Engineer: The target is the plasmid maintenance system antidote protein from Syntrophus aciditrophicus.

Target sequence: MNQEVDMKDQSLTLTSPGKILYEKYMLPNGLSVSDLARNIDVSPEKINGIIDDRRAISADIALRLGEFFDVSPRMWLELQLDYSITKCSLNSPELSPASMEAVA

Starting nanobody, numbered sequentially along the chain: QVQLVESGGGLVQPRGSLRLSCAASGFTLSDYLVSWYRQAPGKEREMVSTISRDGGRTNYSDSVKGRFTISRDNAKNTVYLHMNSLKPEDTAVYYCNALRGNESPWGQGTQVTVSS

Co-folded model of the target and the binder:
């Protein structure tokens, strides 16, 4: 029970917000980067940066994506937050909550 | 049953006009952003136009800007694409797509052929 939930949580949080944007929102709707960029009034470079995990989703982009897709802007920010924290924890185990009590 | 049905396609002469319709049944289309896409033989499907849920914002690809107009009639649960100054390059199957979240119902498409 606990291990299955942990495995799913780790798997979900290892998927970047940009990959979710591309695979779950853009591809099913036939949206190219240029289509999305035009519709949310941002440069294609910003969209590519997000998809390629070179740029975080800012509050401004979250608002624009939220309006376009009719999802809460908070959803995008929470995806980014969870991803950033999990990625940092995996790369720096000394920063995880469990290891904060025993500084090495 | 959730359905989108495109209609109004056909054969039209260059510089002619045509109105496509995208009618929804089984759901309220005003809750959805609606886009028209087109796909010509041997080409990738491309977005042509979008209209926001309340109709207050529209977008057009550069290839159709100034010639096509998207509109919605929520009382009829329908979105329209008014196509003016048609060119042979506009020949394609036209699809409508209704978007909310990652939901993406598609129509079956309607053929538009612009001949000389």
């Amino acid at each position: 029970m606990n291990q299955e939930v942990d495995m799913k949580d780790q798997s979900l949080t290892l998927t970047s917000p940009g990959k979710i944007l591309y695979e779950k929102y853009m591809l099913p709707n036939g949206l190219s980067v240029s289509d999305l960029a035009r519709n949310i009034d941002v440069s294609p470079e910003k969209i590519n940066g997000i998809i390629d995990d070179r740029r975080a989703i800012s509050a401004d982009i979250a608002l624009r994506l939220g309006e376009f897709f009719d999802v809460s802007p908070r959803m995008w920010l929470e995806l980014q937050l969870d991803y950033s924290i999990t990625k940092c924890s995996l790369n720096s185990p000394e920063l995880s909550p469990a290891s904060m009590e025993a500084v090495a | 049953q959730v359905q989108l049905v495109e209609s109004g396609g056909g054969l039209v002469q260059p510089r002619g006009s045509l109105r496509l319709s995208c009618a929804a049944s089984g759901f309220t289309l005003s809750d959805y952003l609606v886009s028209w896409y087109r796909q010509a033989p041997g080409k990738e499907r491309e977005m042509v136009s979008t209209i926001s849920r309340d109709g207050g914002r529209t977008n057009y690809s550069d290839s159709v800007k100034g010639r096509f107009t998207i509109s919605r009639d929520n009382a009829k649960n329908t979105v329209y694409l008014h196509m003016n100054s048609l060119k042979p390059e506009d020949t394609a199957v036209y699809y409508c797509n209704a978007l909310r979240g990652n939901e993406s119902p598609w129509g079956q498409g309607t053929q538009v052929t612009v001949s000389s």

Analyst: Every structure and outcome here is a computed prediction, not a laboratory measurement.

Engineer: Rate L33G in the nanobody: helps, hurts, or neutral?

Analyst: It is predicted to hurt badly. In the baseline, our best design so far, L33 of CDR1 rests against the target's F68. With glycine there, the complex has no reliable placement. Removing the side chain probably takes away a hydrophobic contact the binder depends on.

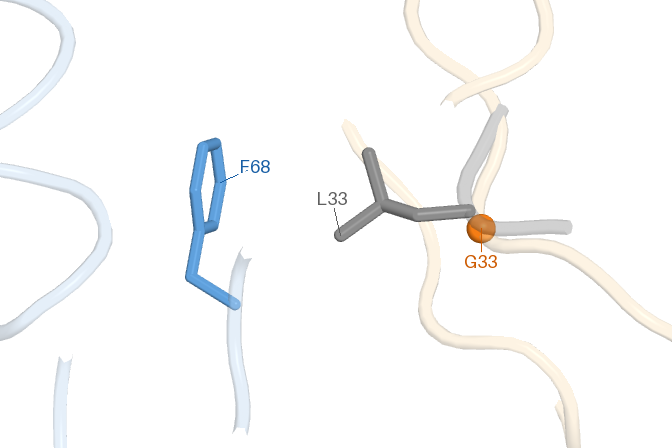
L33G near target F68, overlaid on the baseline pose, with the old residue gray, the new one orange and the target blue. Dashes in these pictures mark polar contacts in a single prediction; the text goes by what most predictions agree on, which may be fewer bonds.

Engineer: So if I introduce L99R, does binding go down?

Analyst: Yes, predicted binding drops sharply. L99 in CDR3 lies against the target's F68 and F69, and the arginine design finds no dependable pose. A charged group is likely a poor partner for that aromatic patch.

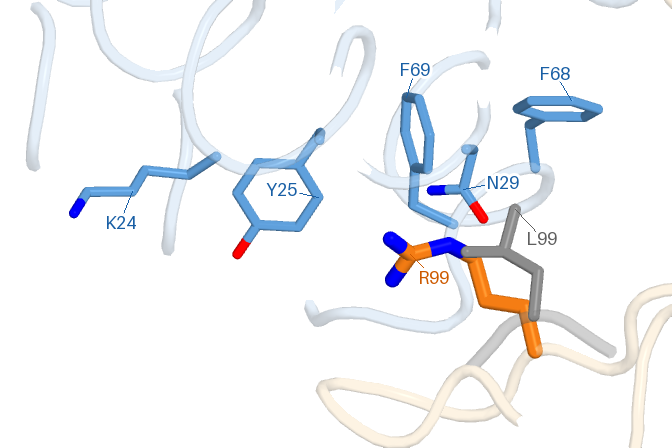
L99R with target K24, Y25, N29, F68 and F69.

Engineer: If we swap in L33I+N59F+N102L, does the binder hold onto the target any differently?

Analyst: Yes, it loses much of its predicted hold. In the baseline, binder L33, N59 and N102 meet target F68, N39 and Y25, respectively. The design reshapes one hydrophobic side chain and makes two polar ones greasy. Its placement is uncertain, and I can't single out a culprit.

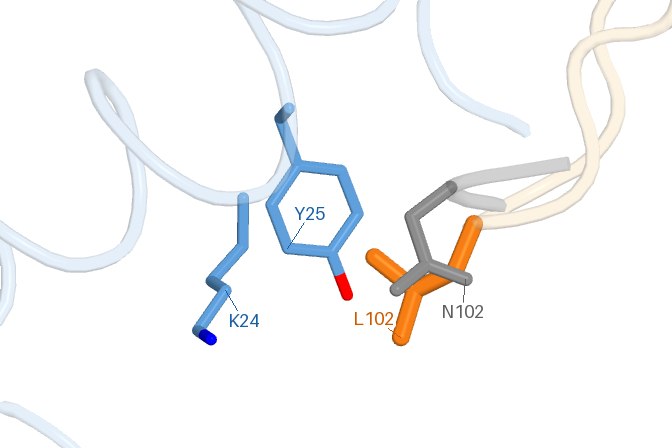
N102L near target K24 and Y25, overlaid on the baseline pose.

Engineer: Does binding survive N59W intact?

Analyst: No, it weakens greatly in the prediction, with no settled arrangement for the complex. N59 in CDR2 sits against N39, on a polar stretch of target helix. Tryptophan may simply be too bulky there.

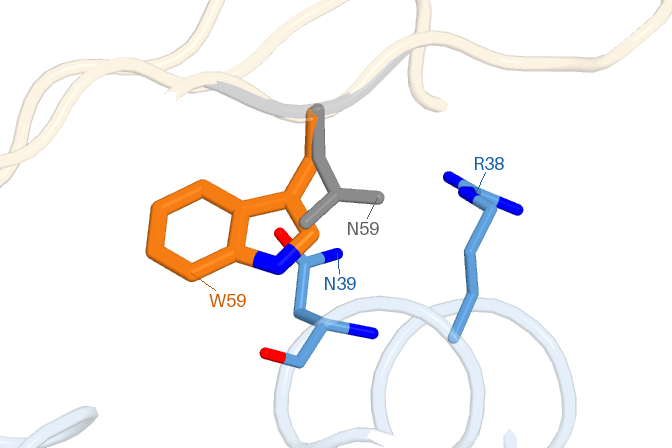
N59W near target R38 and N39, overlaid on the baseline pose.

Engineer: Might T50Q be expected to bind the target more poorly?

Analyst: Yes, far poorer binding is expected. T50 in CDR2 hydrogen-bonds to the target's N39. Glutamine can form hydrogen bonds too, yet this design doesn't dock convincingly. Its longer side chain may overshoot a partner that threonine reaches comfortably.

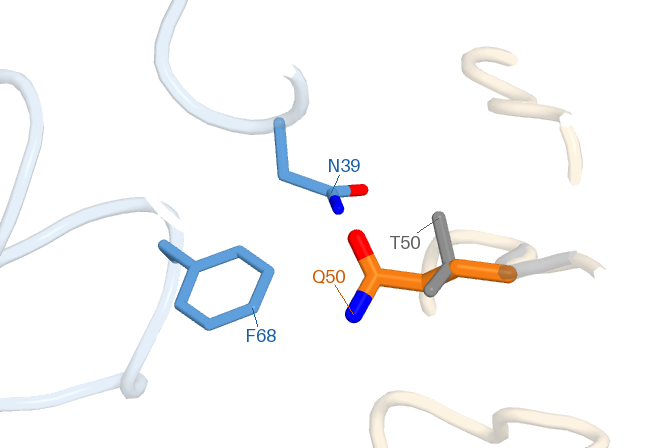
T50Q near target N39 and F68, overlaid on the baseline pose.

Engineer: How would you rate L99M: helpful, harmful or neutral?

Analyst: Helpful, by the prediction. Methionine keeps leucine's contacts with target F68 and F69 and also reaches target N29. It remains hydrophobic but is unbranched and more flexible, which may let it fit this surface more fully. L99M joins the baseline.

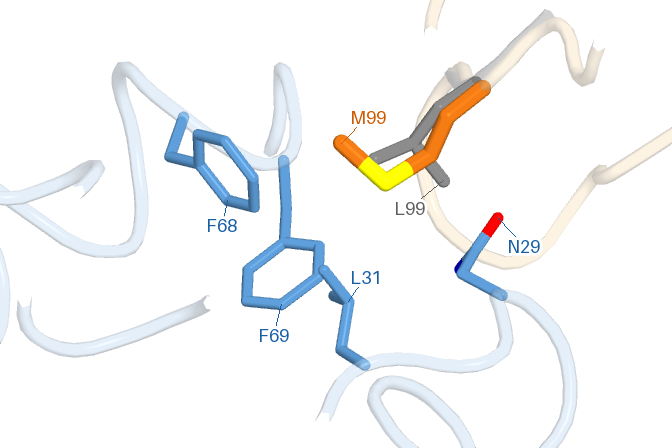
L99M with target N29, L31, F68 and F69.

Engineer: If I add S104D to that, does binding go down?

Analyst: Yes, it is predicted to fall steeply, and the pose becomes unreliable. In this baseline, S104 of CDR3 hydrogen-bonds to the backbone of target P28. Proline's backbone offers only a carbonyl acceptor, so a likely problem is that aspartate brings negative charge and no hydrogen to donate.

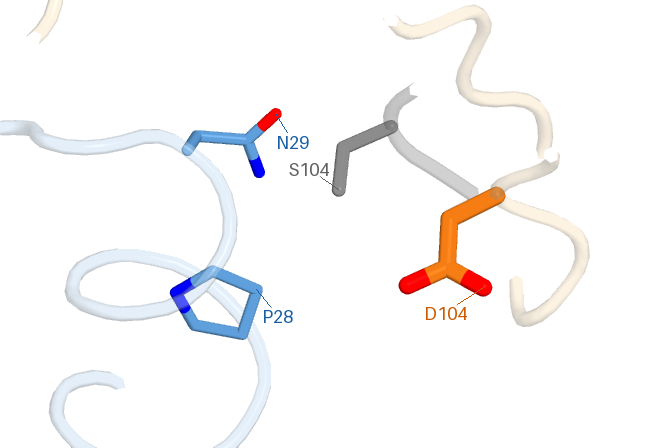
S104D with target P28 and N29.

Engineer: With S104R swapped in, does the binder hold on any differently?

Analyst: Yes, its modelled hold is weaker. Arginine keeps the bond to the target's P28 backbone, lies against P28 and N29, and adds a hydrogen bond to N29. Meanwhile, the binder's framework W106 loses its own bond to the P28 backbone. That loss may outweigh the gains, so extra contacts at one position needn't improve the whole interface.

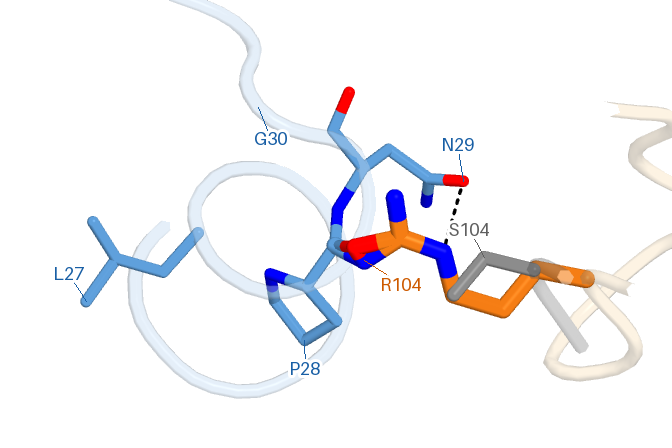
S104R with target L27, P28, N29 and G30.

Engineer: Does binding come through N102T intact?

Analyst: Yes, and it is predicted to improve. Both asparagine and threonine at this CDR3 position lean on the target's Y25, and binder S104 actually loses its bond to the P28 backbone. The contacts don't explain the gain, though threonine's methyl group might suit the aromatic ring. N102T is carried forward alongside L99M.

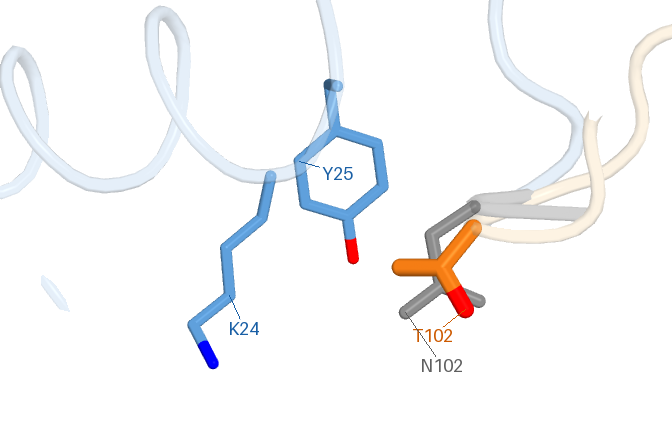
N102T with target K24 and Y25.

Engineer: Should we expect N59T+N97S+E103N to bind more poorly?

Analyst: Yes, poorer binding is expected. T59 stays against target N39 and gains a hydrogen bond to it. In CDR3, however, S97 loses the bond N97 makes to target N29, perhaps because serine is too short. Position 103 only grazes N29 either way.

Elsewhere, binder S104 gains a bond to N29 but leaves target P28, binder W106 loses its bond to the P28 backbone, and binder R53 loses its salt bridge with target D70. The losses plausibly dominate, but can't be assigned to one mutation.

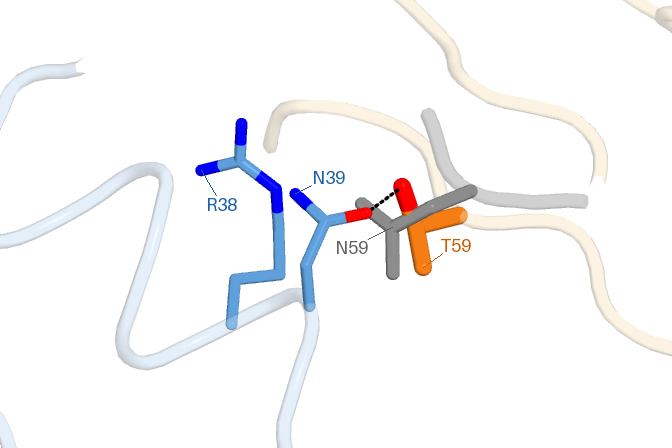
N59T with target R38 and N39.

Engineer: Rate D31V+N59H+S104I: does it help, hurt or do neither?

Analyst: It hurts greatly in the prediction. In the baseline, D31 of CDR1 just brushes target D70, while binder N59 and S104 rest on target N39 and P28. The design has no trustworthy pose. A ring at 59 could crowd the site, as suspected for tryptophan, but either other mutation could be responsible.

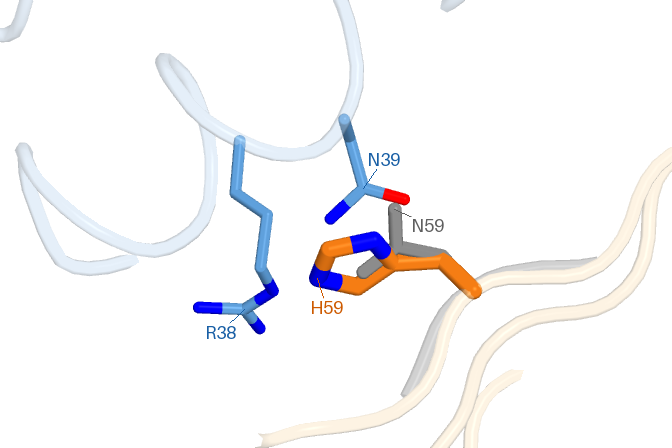
N59H near target R38 and N39, overlaid on the baseline pose.

Engineer: So if I introduce L33D+R53Y+M99L, does binding drop?

Analyst: Yes, computed binding drops heavily, and the binder's position is left unresolved. L33D puts a charge where leucine meets target F68. R53Y removes the CDR2 charge that pairs with target D70. M99L undoes the earlier gain from the methionine touching target N29, F68 and F69. Each is a plausible cost, and their shares are unknown.

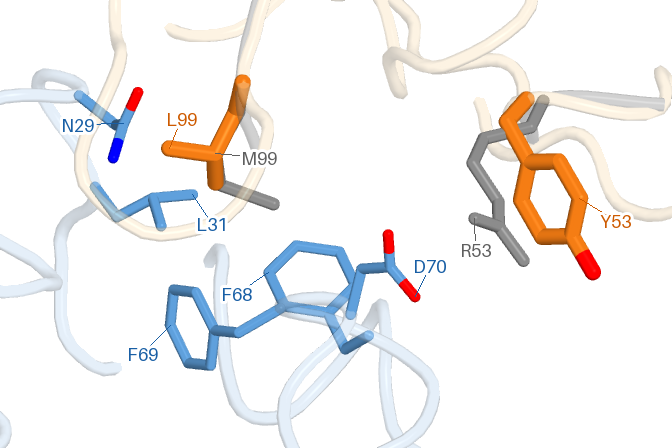
M99L and R53Y near target N29, L31, F68, F69 and D70, overlaid on the baseline pose.

Engineer: If we swap in M99P, does the binder's grip change?

Analyst: Yes, the predicted grip is far weaker, with no clear docking. Proline probably can't span target N29, F68 and F69 as methionine does, and its ring restricts the backbone, which could distort CDR3. Being nonpolar seems insufficient at this position.

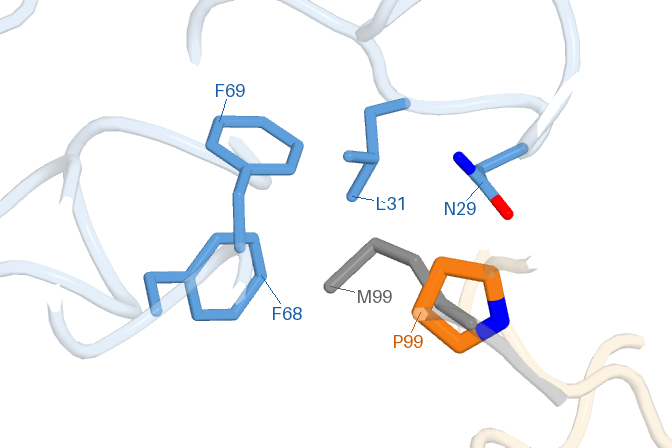
M99P near target N29, L31, F68 and F69, overlaid on the baseline pose.

Engineer: Does binding survive N59D+N97K+G101E?

Analyst: No, it is predicted to weaken severely. In the baseline, binder N59 touches target N39, binder N97 hydrogen-bonds to target N29, and G101 of CDR3 makes a backbone-to-backbone hydrogen bond with target F69. All become charged, and no credible pose emerges. Glycine may be what permits that close backbone approach, but this design doesn't isolate it.

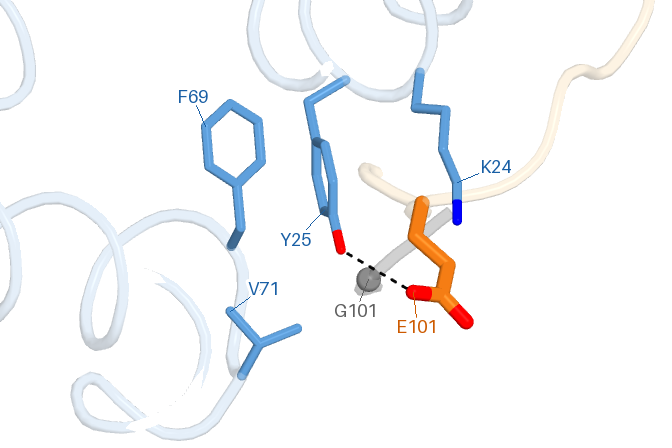
G101E with target K24, Y25, F69 and V71.

Engineer: Might T102Y bind the target less well?

Analyst: Yes, it is expected to bind less well. Tyrosine keeps the contact with target Y25 and adds a hydrogen bond to it. But binder N97 loses its bond to target N29, and binder S104 trades its contact with target P28 for a bond to N29. The larger ring may shift CDR3 at its neighbors' expense.

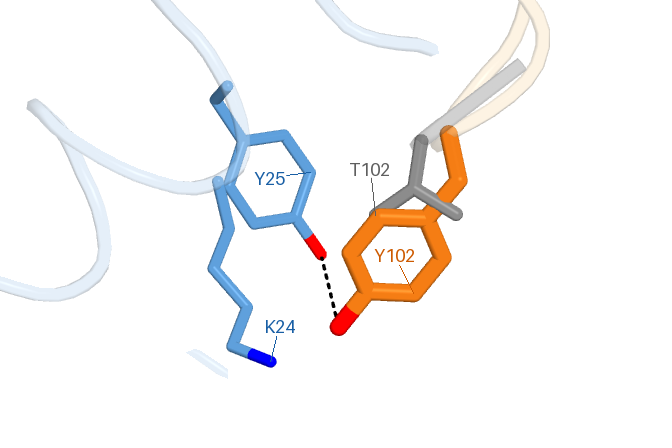
T102Y with target K24 and Y25.

Engineer: What's the rating for R53K: helps, hurts, or neutral?

Analyst: About neutral, as predicted. Lysine keeps the salt bridge to target D70, though it doesn't nestle against that residue as arginine does, and binder R100 loses its own salt bridge to D70. Either positive side chain appears to serve at 53. The baseline keeps arginine.

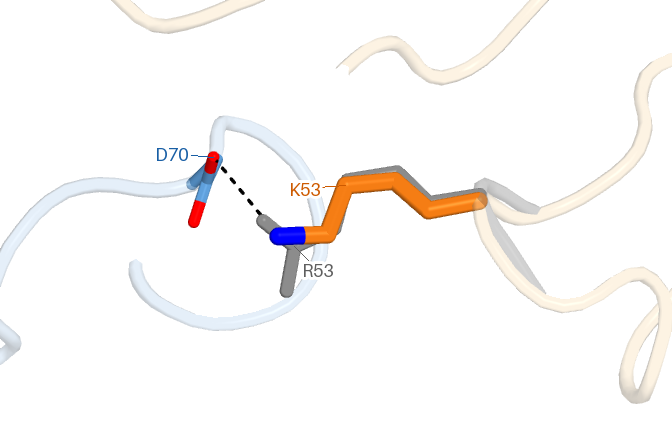
R53K with target D70.

Engineer: And if I introduce R57L, does binding go down?

Analyst: Yes, by a large margin in the prediction. In the baseline, R57 of CDR2 forms a salt bridge with target E67. Leucine can offer neither charge pairing nor side-chain hydrogen bonds, which may be why this design has no well-defined pose.

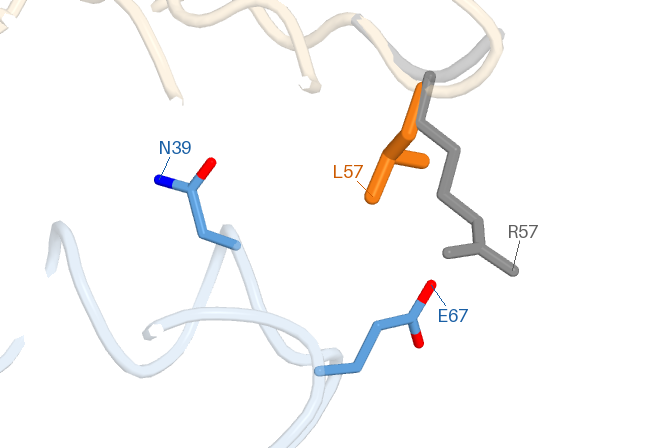
R57L near target N39 and E67, overlaid on the baseline pose.

Engineer: If we swap in T50S+R57K+S104H, does the binder hold on any differently?

Analyst: Yes, it is predicted to hold on better. S50 preserves threonine's hydrogen bond to target N39. K57 stays positive but changes partners, leaving target E67 for a salt bridge with target D41 and a hydrogen bond to the N39 backbone. H104 rests on target P28, as serine does. The backbone of the binder's framework Y60 also gains a bond to target R38.

The added bonds around CDR2 could explain the improvement, but no mutation can be credited individually. All three enter the baseline.

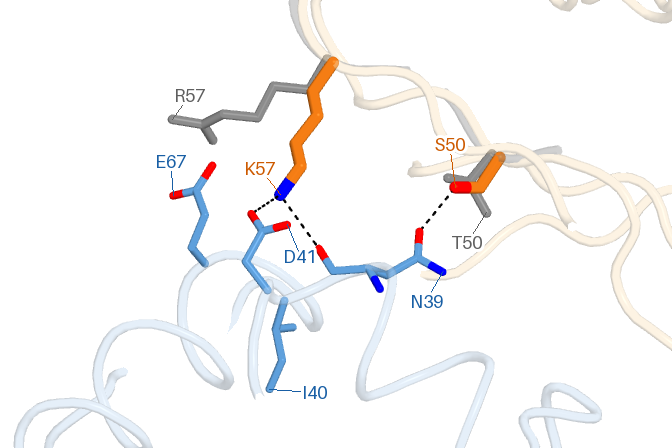
R57K and T50S with target N39, I40, D41 and E67.

Engineer: Which design comes out best overall?

Analyst: That one, which carries T50S+R57K+L99M+N102T+S104H. It is predicted to bind far better than the starting nanobody, and its interface is modelled with confidence.

Its sequence: QVQLVESGGGLVQPRGSLRLSCAASGFTLSDYLVSWYRQAPGKEREMVSSISRDGGKTNYSDSVKGRFTISRDNAKNTVYLHMNSLKPEDTAVYYCNAMRGTEHPWGQGTQVTVSS

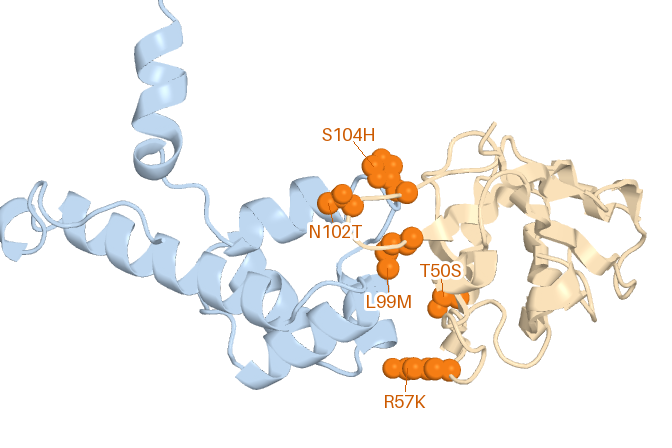
The whole final complex, with the target pale blue, the binder pale orange and the side chains that differ from the start as orange spheres.

Engineer: What does this target want from a binder?

Analyst: The predictions favor hydrophobic cover for the target's F68 and F69, supplied by leucine at binder position 33 and methionine at 99. Beside them, binder G101 bonds to the F69 backbone.

They also favor positive side chains facing the target's acidic residues: arginine or lysine at 53 for D70, and at 57 for E67 or D41. Around target N39, compact polar residues fare best, with serine or threonine at 50 and asparagine at 59. Threonine is the preferred residue tried at 102, against target Y25.

The target's P28 to G30 loop is held by binder N97, H104 and framework Y37 and W106, while framework M47 covers target L31 and D35. Those framework residues are never varied, so their importance is inferred from contacts alone.

The predictions argue against glycine at 33, arginine or proline at 99, glutamine at 50, leucine at 57, tryptophan at 59, tyrosine at 102, and aspartate or arginine at 104. They tend to favor modest changes that preserve a position's chemistry over larger side chains that gain a bond while costing their neighbors one.